The target was a MEKHLA domain-containing protein from Pseudomonadota; the chain used may be a single domain of it. The binder was a 75-residue helical minibinder. Structures and outcomes alike in this account were computed, not measured, so whether any design binds in reality is unknown.

Target sequence: MADPVPAQYFEEETAARIALIADSFERLLRRPLVPHGEDMVTALWEAPCAIVAHGIEADPVFFFGNRVALAAFECDAAGFTTMPSRLSAEEMLRDERQSLLDRVTRDDFINDYGGMRVSATGRRFRIDDAVVWNLIDAQGARHGQAATFTV

Starting design: MLSNKEEKEVLRKIAKESPDATFKEWNKLSKGLREYYKAYRNGDYERAREYYEKYKGELPEFPKYLELFEKLINQ

Modelled complex:
């Protein structure tokens, strides 16, 4: 049937980070990212759009990619969550991607973005209708950035 | 024995030593390191050697990064 939610996403610390993806989106974009419910990890995993998030490290690493995203990147959750997010863009486009992320850091979110990404097998694919936003907790602390997009 | 969090932190450090890696190269490298180490720490040395030869053949720099991985896990 459908791919189950990777067990790693239910670990307490990770699940809290994942829930912040939806909470921050709703706060900043003033609309829910996914339907409200009791299990936010499952809701984000099963969403019909791609959803990814990386942390605040100097060279950020993905900590979440949902079912749609993992299929597009042709990667499993174990591998995806070891990957520096910069590697999802071709080398020649990484500066452009970084400039976009700097704008998000400054402005809290952007929308209506599109571009080219590369999968774990080297396949190029286009993302469309992208929204990128900061992950900001109730105390105002930053935890990373997330994106949702159509593939 | 490394936890999933510790293993990811070691892999993050290795990624800094591979700044020009493509996603394809990184995915292969990180998988090879994880598979080798899992076999080795469980005492399955025949399987660990099979993984070593496999990934060395697919990624010539694999021995170099395995050496770095082993160094970092022993700190």
């Amino acid at each position: 049937m459908a791919d189950p939610v990777p067990a790693q996403y239910f670990e307490e610390e990770t699940a809290a980070r994942i829930a912040l993806i939806a909470d921050s989106f709703e706060r900043l974009l003033r609309r829910p990212l996914v339907p409200h419910g009791e299990d936010m990890v499952t809701a984000l995993w099963e969403a019909p759009c791609a959803i990814v998030a990386h942390g605040i490290e100097a060279d950020p690493v993905f900590f979440f990619g949902n079912r749609v995203a993992l299929a597009a990147f042709e990667c499993d959750a174990a591998g995806f969550t070891t990957m520096p997010s910069r590697l999802s863009a071709e080398e020649m486009l990484r500066d452009e991607r970084q400039s976009l992320l700097d704008r998000v850091t400054r402005d809290d979110f952007i929308n209506d973005y599109g571009g080219m990404r590369v999968s774990a097998t080297g396949r190029r694919f286009r993302i469309d209708d992208a929204v990128v936003w900061n992950l900001i907790d109730a105390q105002g602390a930053r935890h990373g950035q997330a994106a949702t997009f159509t593939v | 024995m490394l936890s999933n969090k510790e293993e990811k932190e070691v892999l993050r450090k290795i990624a800094k030593e591979s700044p020009d890696a493509t996603f394809k190269e990184w995915n292969k490298l990180s998988k090879g390191l994880r598979e080798y180490y899992k076999a080795y720490r469980n005492g399955d040395y025949e399987r660990a050697r099979e993984y070593y030869e496999k990934y060395k053949g697919e990624l010539p720099e694999f021995p170099k990064y395995l050496e770095l991985f082993e160094k970092l896990i022993n700190q």

In the modelled complex, the first two helices of the starting design and the loop between them lay against the target. On helix 1, Lys5 formed a salt bridge with the target's Glu13, Lys8 hydrogen-bonded to Thr81, Leu11 packed on Thr82, Arg12 paired with Glu57 and lay on Val61, and Ala15 sat on Pro84. In the loop, the backbones of Pro19 and Ala21 hydrogen-bonded to the target's Arg86 and Arg94, while Asp20 lay near Glu91, a like charge. On helix 2, Phe23 and Trp26 filled a largely nonpolar area around the target's Phe73, Met83 and Leu87. Lys24 and Asn27 lay along Ala120, and Arg34 rested on Ala78. Each mutant below was compared with the best design so far, called the parent sequence.

The first mutant combined Glu7→Met and Arg12→Ile, both on helix 1. Glu7 had no steady target contact, whereas Arg12 packed on the target's Glu57 and Val61 and formed a salt bridge with Glu57. Relative to the parent sequence, the pair was predicted to make the interaction with the target neither stronger nor weaker, so the parent was kept. Ile12 packed on Val61 and Thr82, and the binder's Arg34 gained a salt bridge with Asp76. New nonpolar contact may have offset the lost charge pairing at position 12.

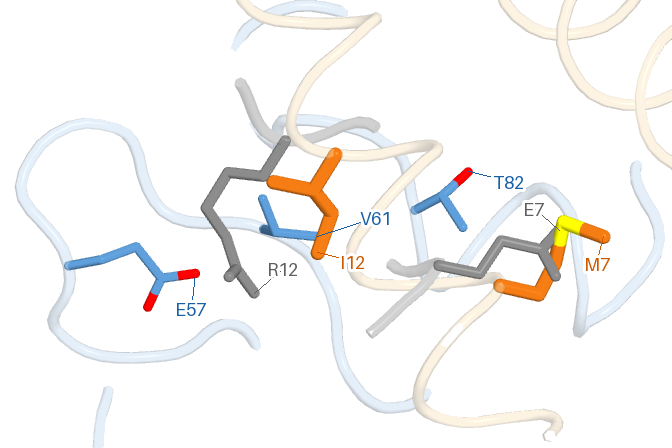
Close-up of Arg12→Ile and Glu7→Met with the target's Glu57, Val61 and Thr82; old side chains are gray, new ones orange and target residues blue. Dashes in these pictures mark polar contacts in a single prediction; a bond that most other predictions lack is treated as absent in the text.

The next mutant carried one replacement, Arg34→Glu, on helix 2, where the arginine had packed on the target's Ala78. Modeling suggested that, upon this replacement, the binder lost a large part of its affinity for the target, and the parent sequence was unchanged. Glu34 was not placed reliably. A likely reason is charge: the target's Asp76 lies close by and would repel a glutamate.

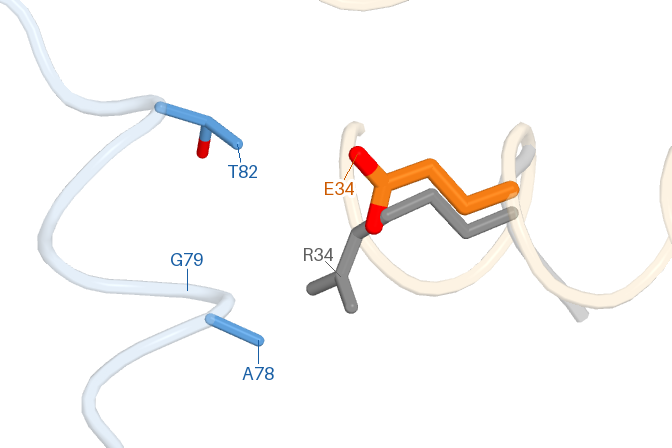
Close-up of Arg34→Glu with the target's Ala78, Gly79 and Thr82.

Arg12→Trp was then paired with Ser30→Leu. Arg12 had its salt bridge with the target's Glu57 and its packing on Val61; Ser30, on helix 2, made only slight contact with Thr82. Relative to the parent sequence, the pair seemed, in the predictions, to strongly disfavor complex formation with the target, and it was not carried forward. Neither new side chain had a dependable position. Tryptophan's bulk may have been hard to fit at position 12, though the effect of Leu30 was not separated.

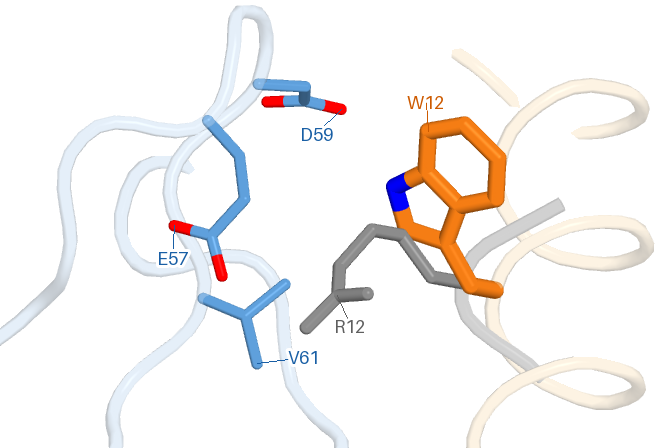
Close-up of Arg12→Trp with the target's Glu57, Asp59 and Val61.

Another mutant joined Lys5→Ala to Phe23→Pro. Lys5 had formed a salt bridge with the target's Glu13, and Phe23 had packed on Phe73, Cys75, Met83, Leu87, Ser119 and Ala120. The predicted affinity of this variant, set against the parent sequence, came out far behind, and the parent stayed in place. The model gave no trustworthy placement for either residue. Proline disrupts helices and lacks the aromatic ring, a probable cause, although the lost lysine charge may also have contributed.

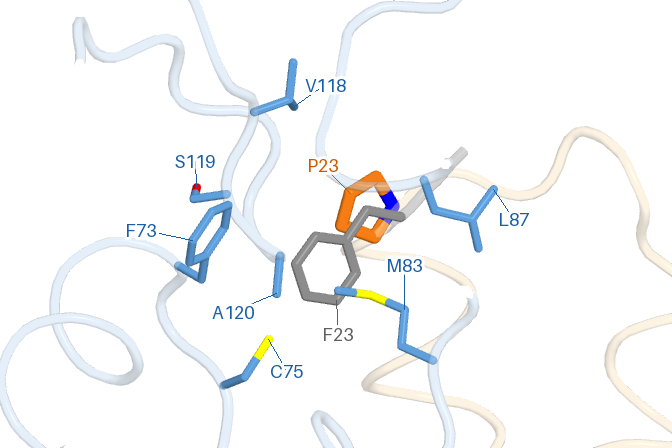
Close-up of Phe23→Pro with the target's Phe73, Cys75, Met83, Leu87, Val118, Ser119 and Ala120.

Ala21→Val, in the loop, was tested with Lys38→Ile, on helix 2. The backbone of Ala21 had hydrogen-bonded to the target's Arg94; Lys38 had no steady contact. Relative to the parent sequence, the two replacements were predicted to make the interaction with the target much weaker, and they were dropped. The new residues could not be placed with confidence, and the earlier contacts did not explain so large a loss.

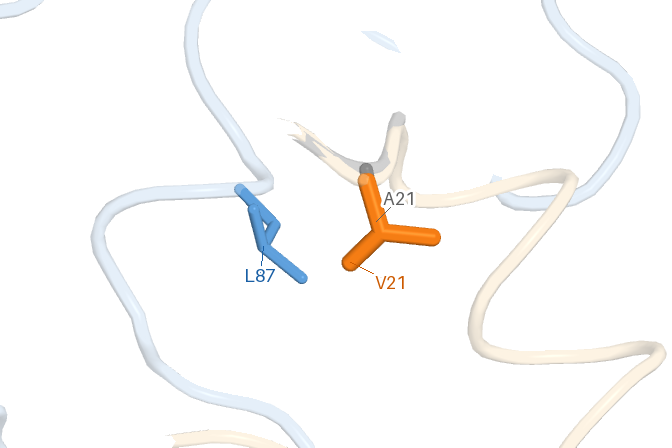
Close-up of Ala21→Val with the target's Leu87.

Phe23→Leu and Trp26→Tyr changed two aromatic residues of helix 2 together. Phe23 had its broad nonpolar contacts; Trp26 had hydrogen-bonded to the target's Thr82, including its backbone, and packed on Met83, Pro84 and Leu87. Modeling suggested that, upon this double replacement, the binder lost much of its affinity for the target, and the parent sequence stood. No reliable arrangement emerged for either side chain. Both new residues are smaller, so the nonpolar area was probably less well filled.

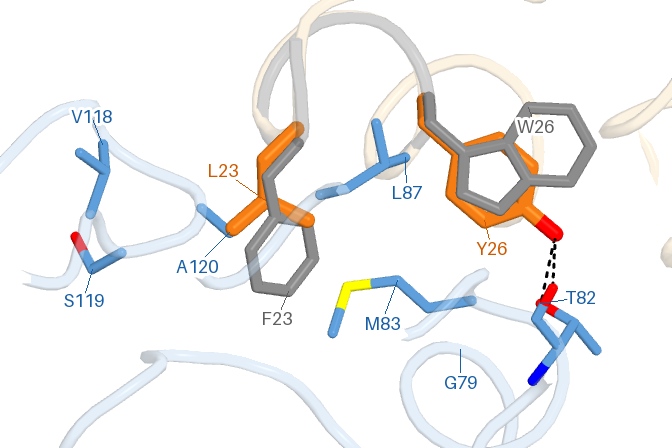
Close-up of Phe23→Leu and Trp26→Tyr with the target's Gly79, Thr82, Met83, Leu87, Val118, Ser119 and Ala120.

Arg12→Met came with Ala15→Ser. Arg12 had paired with the target's Glu57 and packed on Val61, while Ala15 had packed on Pro84. Relative to the parent sequence, the pair seemed, by prediction, to disfavor complex formation with the target, and it was set aside. The positions of both new side chains were uncertain. Lost charge pairing alone was a weak explanation, since Ile12 had also lost it without a predicted penalty.

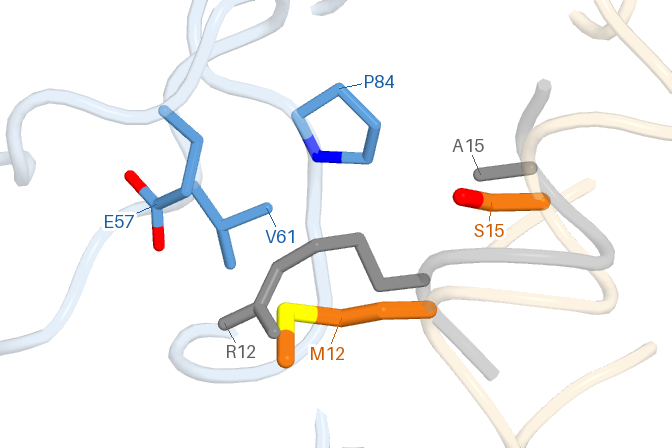
Close-up of Arg12→Met and Ala15→Ser with the target's Glu57, Val61 and Pro84.

Phe23→Leu was also tried with Lys24→His. Phe23 had the contacts already described, and its neighbor Lys24 had packed on the target's Ala120 and Thr121. The predicted affinity of this variant, set against the parent sequence, came out far behind, leaving the parent unchanged. Neither replacement had a well-defined pose. Leucine offers less surface than phenylalanine, which may have mattered, but the histidine's share could not be separated.

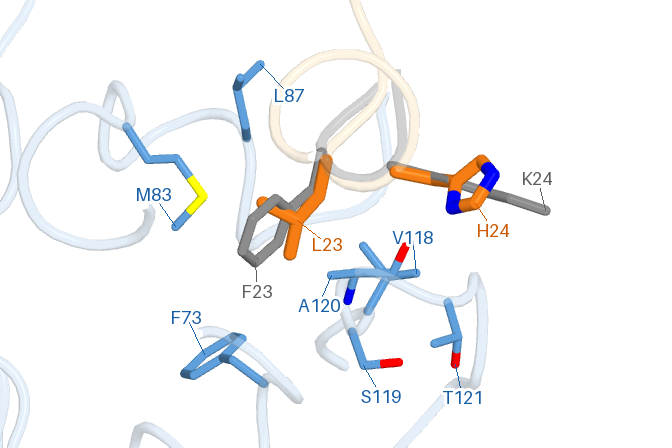
Close-up of Phe23→Leu and Lys24→His with the target's Phe73, Met83, Leu87, Val118, Ser119, Ala120 and Thr121.

The following mutant paired Lys16→Gln, on helix 1, with Ala21→Val. Lys16 had no steady target contact, and the backbone of Ala21 had hydrogen-bonded to the target's Arg94. Relative to the parent sequence, the pair was predicted to make the interaction with the target stronger, and it became the new parent. Val21 now packed on Leu87, while Gln16 had no steady contact. The added nonpolar contact may have helped, but the replacements were not tested apart.

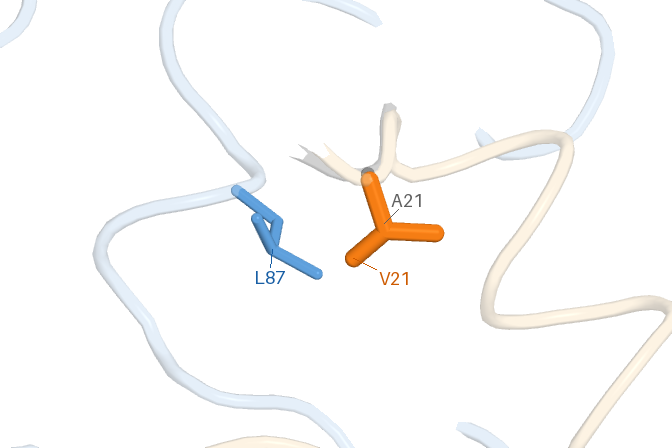
Close-up of Ala21→Val with the target's Leu87.

Phe23→Met was tested alone in that background. The phenylalanine had packed on the target's Phe73, Cys75, Met83, Leu87, Ser119 and Ala120. Modeling suggested that, upon this replacement, the binder gained affinity for the target, and Met23 was carried forward. It kept most of those contacts, giving up Cys75 and adding Val118. Methionine's long, flexible, nonpolar chain probably suited this surface.

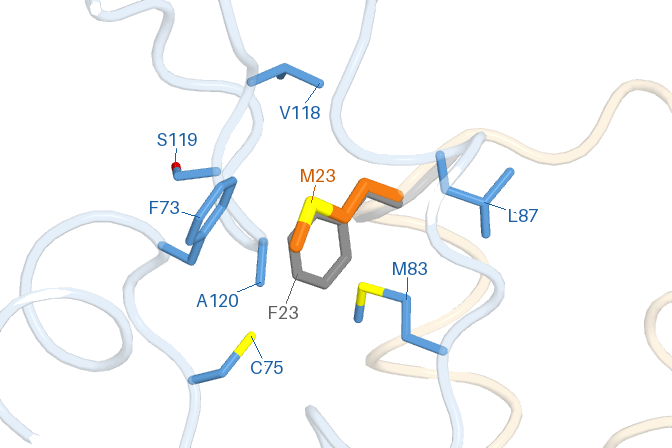
Close-up of Phe23→Met with the target's Phe73, Cys75, Met83, Leu87, Val118, Ser119 and Ala120.

Lys8→Ser and Thr22→Ile were introduced together. In the current parent, Lys8 hydrogen-bonded to the target's Gln8 and Thr81 and packed on Thr81; Thr22, in the loop, only grazed Leu87 and Arg94. Relative to the parent sequence, the pair seemed, in the predictions, to strongly disfavor complex formation with the target, and the parent was retained. Neither residue was confidently positioned. Serine is much shorter than lysine and may not have reached the same partners.

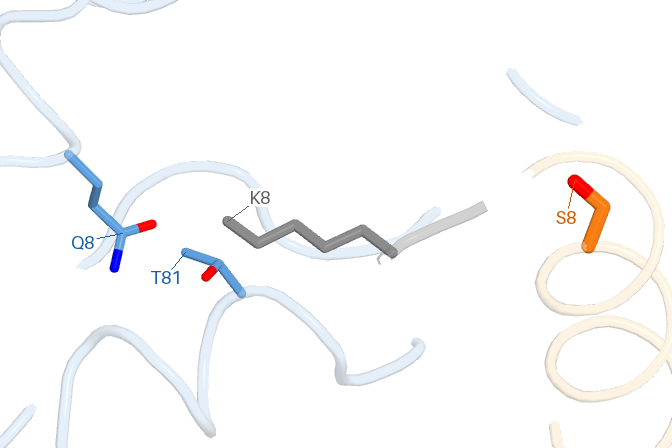
Close-up of Lys8→Ser, laid onto the earlier design's pose, with the target's Gln8 and Thr81.

Ala15→Phe was combined with Lys24→Trp. Ala15 had packed on the target's Pro84, with its backbone hydrogen-bonded to Arg86, and Lys24 had packed on Ala120 and Thr121. The predicted affinity of this variant, set against the parent sequence, came out far behind, and neither replacement was kept. Both aromatic side chains lacked a dependable pose. Crowding by two bulky rings was a plausible cause, with no way to divide it between them.

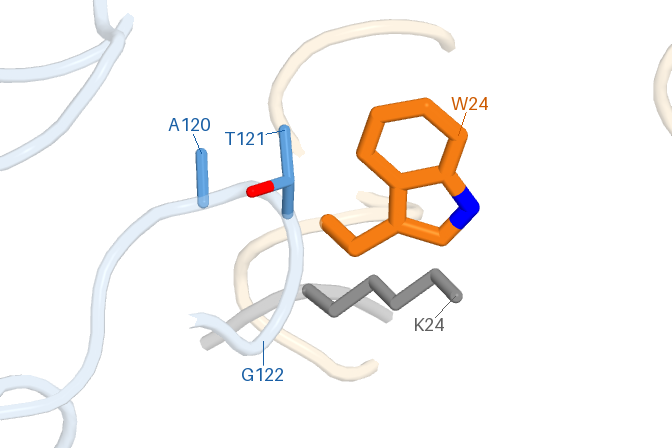
Close-up of Lys24→Trp with the target's Ala120, Thr121 and Gly122.

Glu7→Ile and Arg12→Ala were made together on helix 1. Glu7 had no steady contact, and Arg12 packed on the target's Glu57 and Val61. Relative to the parent sequence, the pair was predicted to make the interaction with the target stronger, and it was adopted as the new parent. Ala12 made only slight contact with Val61, while the binder's Gln16 now packed on Asp59. These modest changes did not clearly account for the gain.

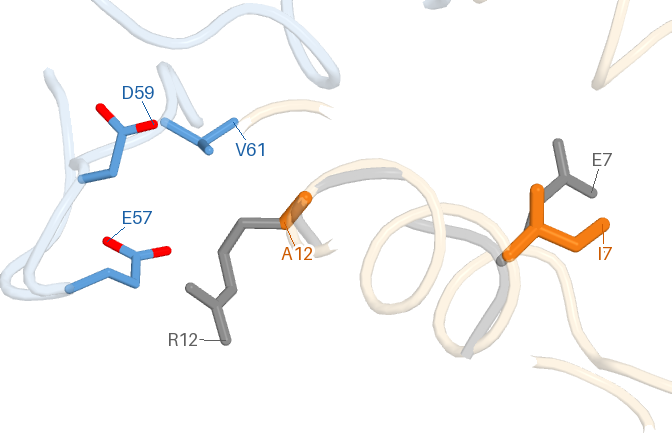
Close-up of Arg12→Ala and Glu7→Ile with the target's Glu57, Asp59 and Val61.

Met23→Phe restored the original aromatic residue, this time alongside Lys38→Asn. Met23 had packed on the target's Phe73, Phe80, Met83, Leu87, Val118, Ser119 and Ala120; Lys38 had no steady contact. Modeling suggested that, upon this double replacement, the binder lost affinity for the target, so Met23 and Lys38 remained. Phe23 regained Cys75 but lost Phe80 and Val118. The stiffer ring may have fitted less well, though Asn38 was not ruled out as a contributor.

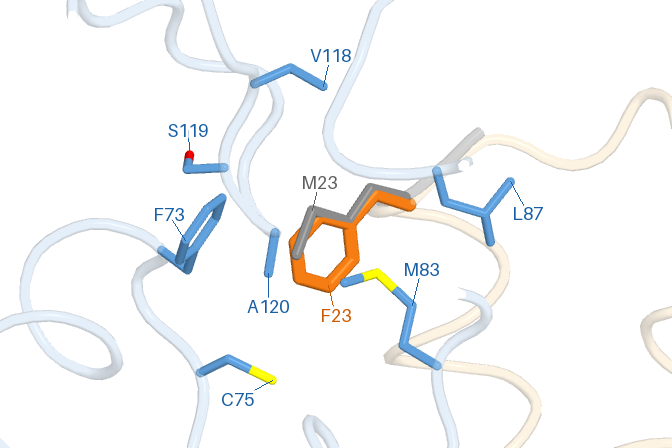
Close-up of Met23→Phe with the target's Phe73, Cys75, Met83, Leu87, Val118, Ser119 and Ala120.

Lys8→Tyr was paired with Leu33→Ile. Lys8 had hydrogen-bonded to the target's Gln8 and Thr81, and Leu33, on helix 2, had no steady contact. Relative to the parent sequence, the pair seemed, by prediction, to favor complex formation with the target, and it was carried forward. Tyr8 packed on Gln8, Ala78 and Thr82. Elsewhere, Ala12 packed on Val61 and Thr82, and Gln16 hydrogen-bonded to the backbone of Asp59, although Val21 lost its packing on Leu87. The larger contact surface of tyrosine may have contributed.

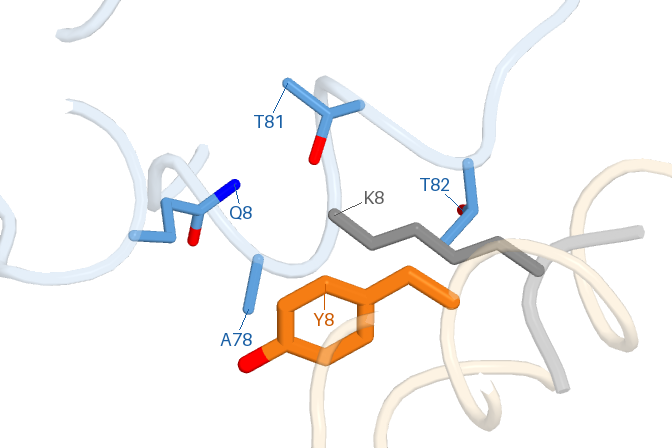
Close-up of Lys8→Tyr with the target's Gln8, Ala78, Thr81 and Thr82.

Tyr8→Arg was next combined with Ser30→Gln. Tyr8 had packed on the target's Gln8, Ala78 and Thr82, and Ser30 had lightly touched Gly79 and Thr82. The predicted affinity of this variant, set against the parent sequence, came out even, and the parent was kept. Arg8 preserved the tyrosine's packing and added a salt bridge with Glu11, while Gln30 packed on Gly79. The contacts did not show why these additions brought no predicted benefit.

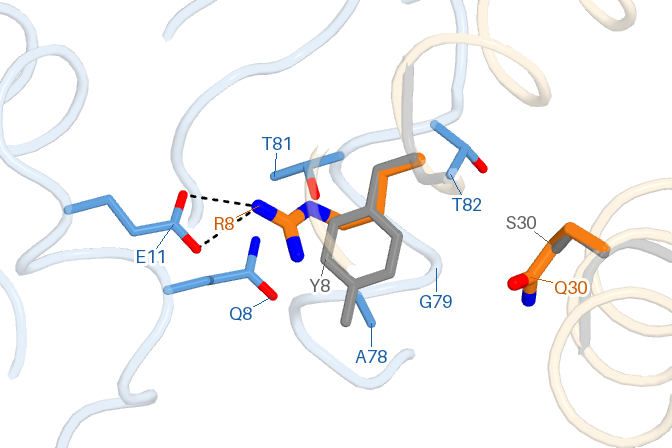
Close-up of Tyr8→Arg and Ser30→Gln with the target's Gln8, Glu11, Ala78, Gly79, Thr81 and Thr82.

Tyr8→Arg was also tried with Pro63→Glu, on helix 4. Tyr8 had the same packing as before, and Pro63 had no steady target contact. Relative to the parent sequence, the pair was predicted to make the interaction with the target stronger, and it became the new parent. Arg8 again packed on Gln8, Ala78 and Thr82 and paired with Glu11. That opposite-charge pairing may have helped, but it was also present in the Gln30 variant, so the contribution of Glu63 remained open.

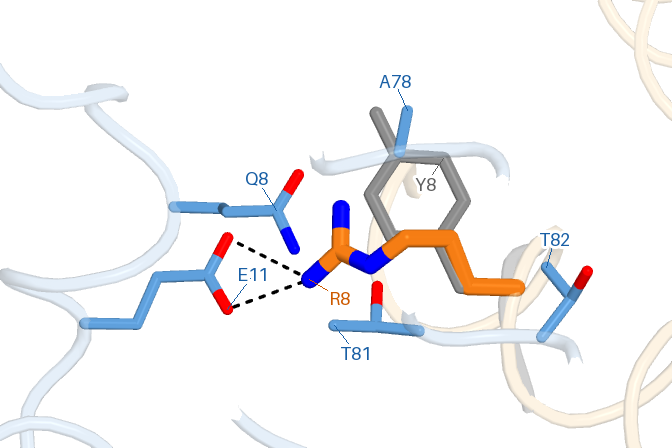
Close-up of Tyr8→Arg with the target's Gln8, Glu11, Ala78, Thr81 and Thr82.

Ala15→Glu and Val21→Tyr were then combined. Ala15 had packed on the target's Pro84, with its backbone hydrogen-bonded to Arg86; Val21 had only brushed Leu87 and Arg94. Modeling suggested that, upon this double replacement, the binder lost much of its affinity for the target, and the parent sequence was retained. Glu15 paired with Arg86 but lay near Asp59, a like charge, and Ala12 lost its packing on Val61 and Thr82. Repulsion from Asp59 may have outweighed the new salt bridge.

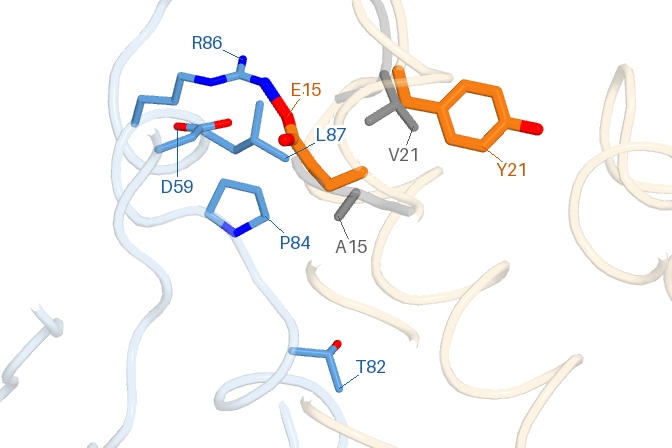
Close-up of Ala15→Glu and Val21→Tyr with the target's Asp59, Thr82, Pro84, Arg86 and Leu87.

Arg8→Asn was made with Trp26→Asp. Arg8 had its packing and its salt bridge with the target's Glu11, and Trp26 had hydrogen-bonded to Thr82 and packed on Met83 and Leu87. Relative to the parent sequence, the pair seemed, in the predictions, to strongly disfavor complex formation with the target, and it was rejected. Neither side chain settled into a reliable pose. A small, charged aspartate is a poor substitute for tryptophan beside nonpolar residues, though the loss of Arg8 may also have counted.

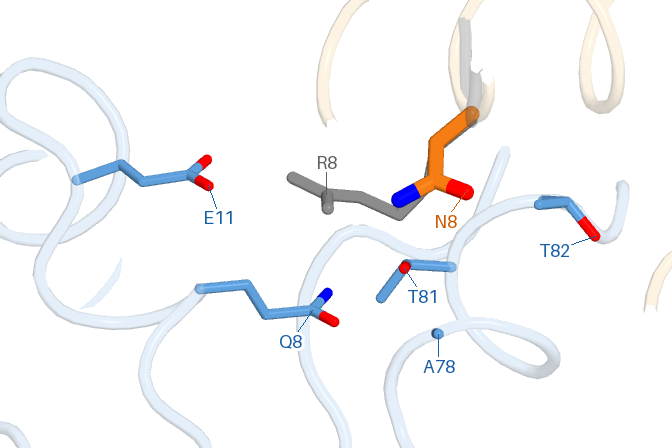
Close-up of Arg8→Asn, laid onto the earlier design's pose, with the target's Gln8, Glu11, Ala78, Thr81 and Thr82.

The best design overall was therefore the mutant carrying Arg8 and Glu63. It differed from the starting design by Glu7→Ile, Lys8→Arg, Arg12→Ala, Lys16→Gln, Ala21→Val, Phe23→Met, Leu33→Ile and Pro63→Glu, and its predicted binding was far better.

Final design: MLSNKEIREVLAKIAQESPDVTMKEWNKLSKGIREYYKAYRNGDYERAREYYEKYKGELPEFEKYLELFEKLINQ

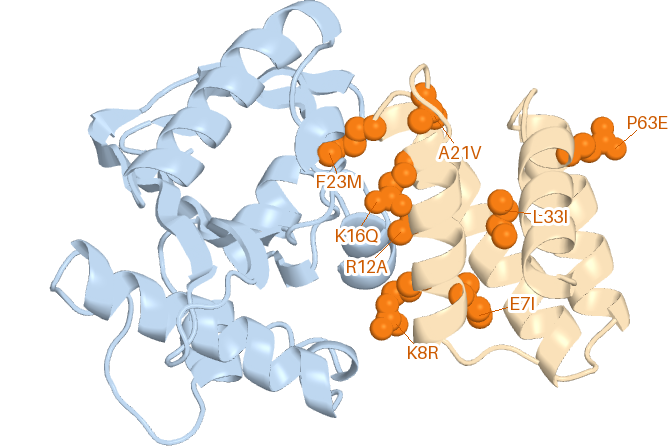
The whole final complex, with the target in pale blue, the binder in pale orange and the side chains that differ from the start shown as orange spheres.

Taken together, the predictions favored a binder whose helix 2 covered the target's nonpolar area with Met23 and Trp26. Methionine at position 23 had the clearest support, having been tested alone; leucine and proline appeared only in much weaker pairs. Trp26 was best left in place, since both pairs that replaced it fared far worse. Arg34 suited the acidic surroundings of the target's Asp76, and reversing its charge was costly by itself.

On helix 1, position 8 favored a side chain long or broad enough to cover the target's Gln8, Ala78 and Thr82, with arginine also reaching Glu11; pairs containing serine or asparagine there did poorly. Position 12 accepted small or branched nonpolar residues, while the tryptophan and methionine pairs lost ground. Ala15 was best kept small beside Pro84, and Gln16 suited the surface near Asp59. Lys24 was also best retained. Because most of these replacements were tested in pairs, the advice for positions other than 23 and 34 remains tentative. The main things to avoid were proline within helix 2, negative charge near Asp76 or Asp59, and small or charged residues in place of Trp26.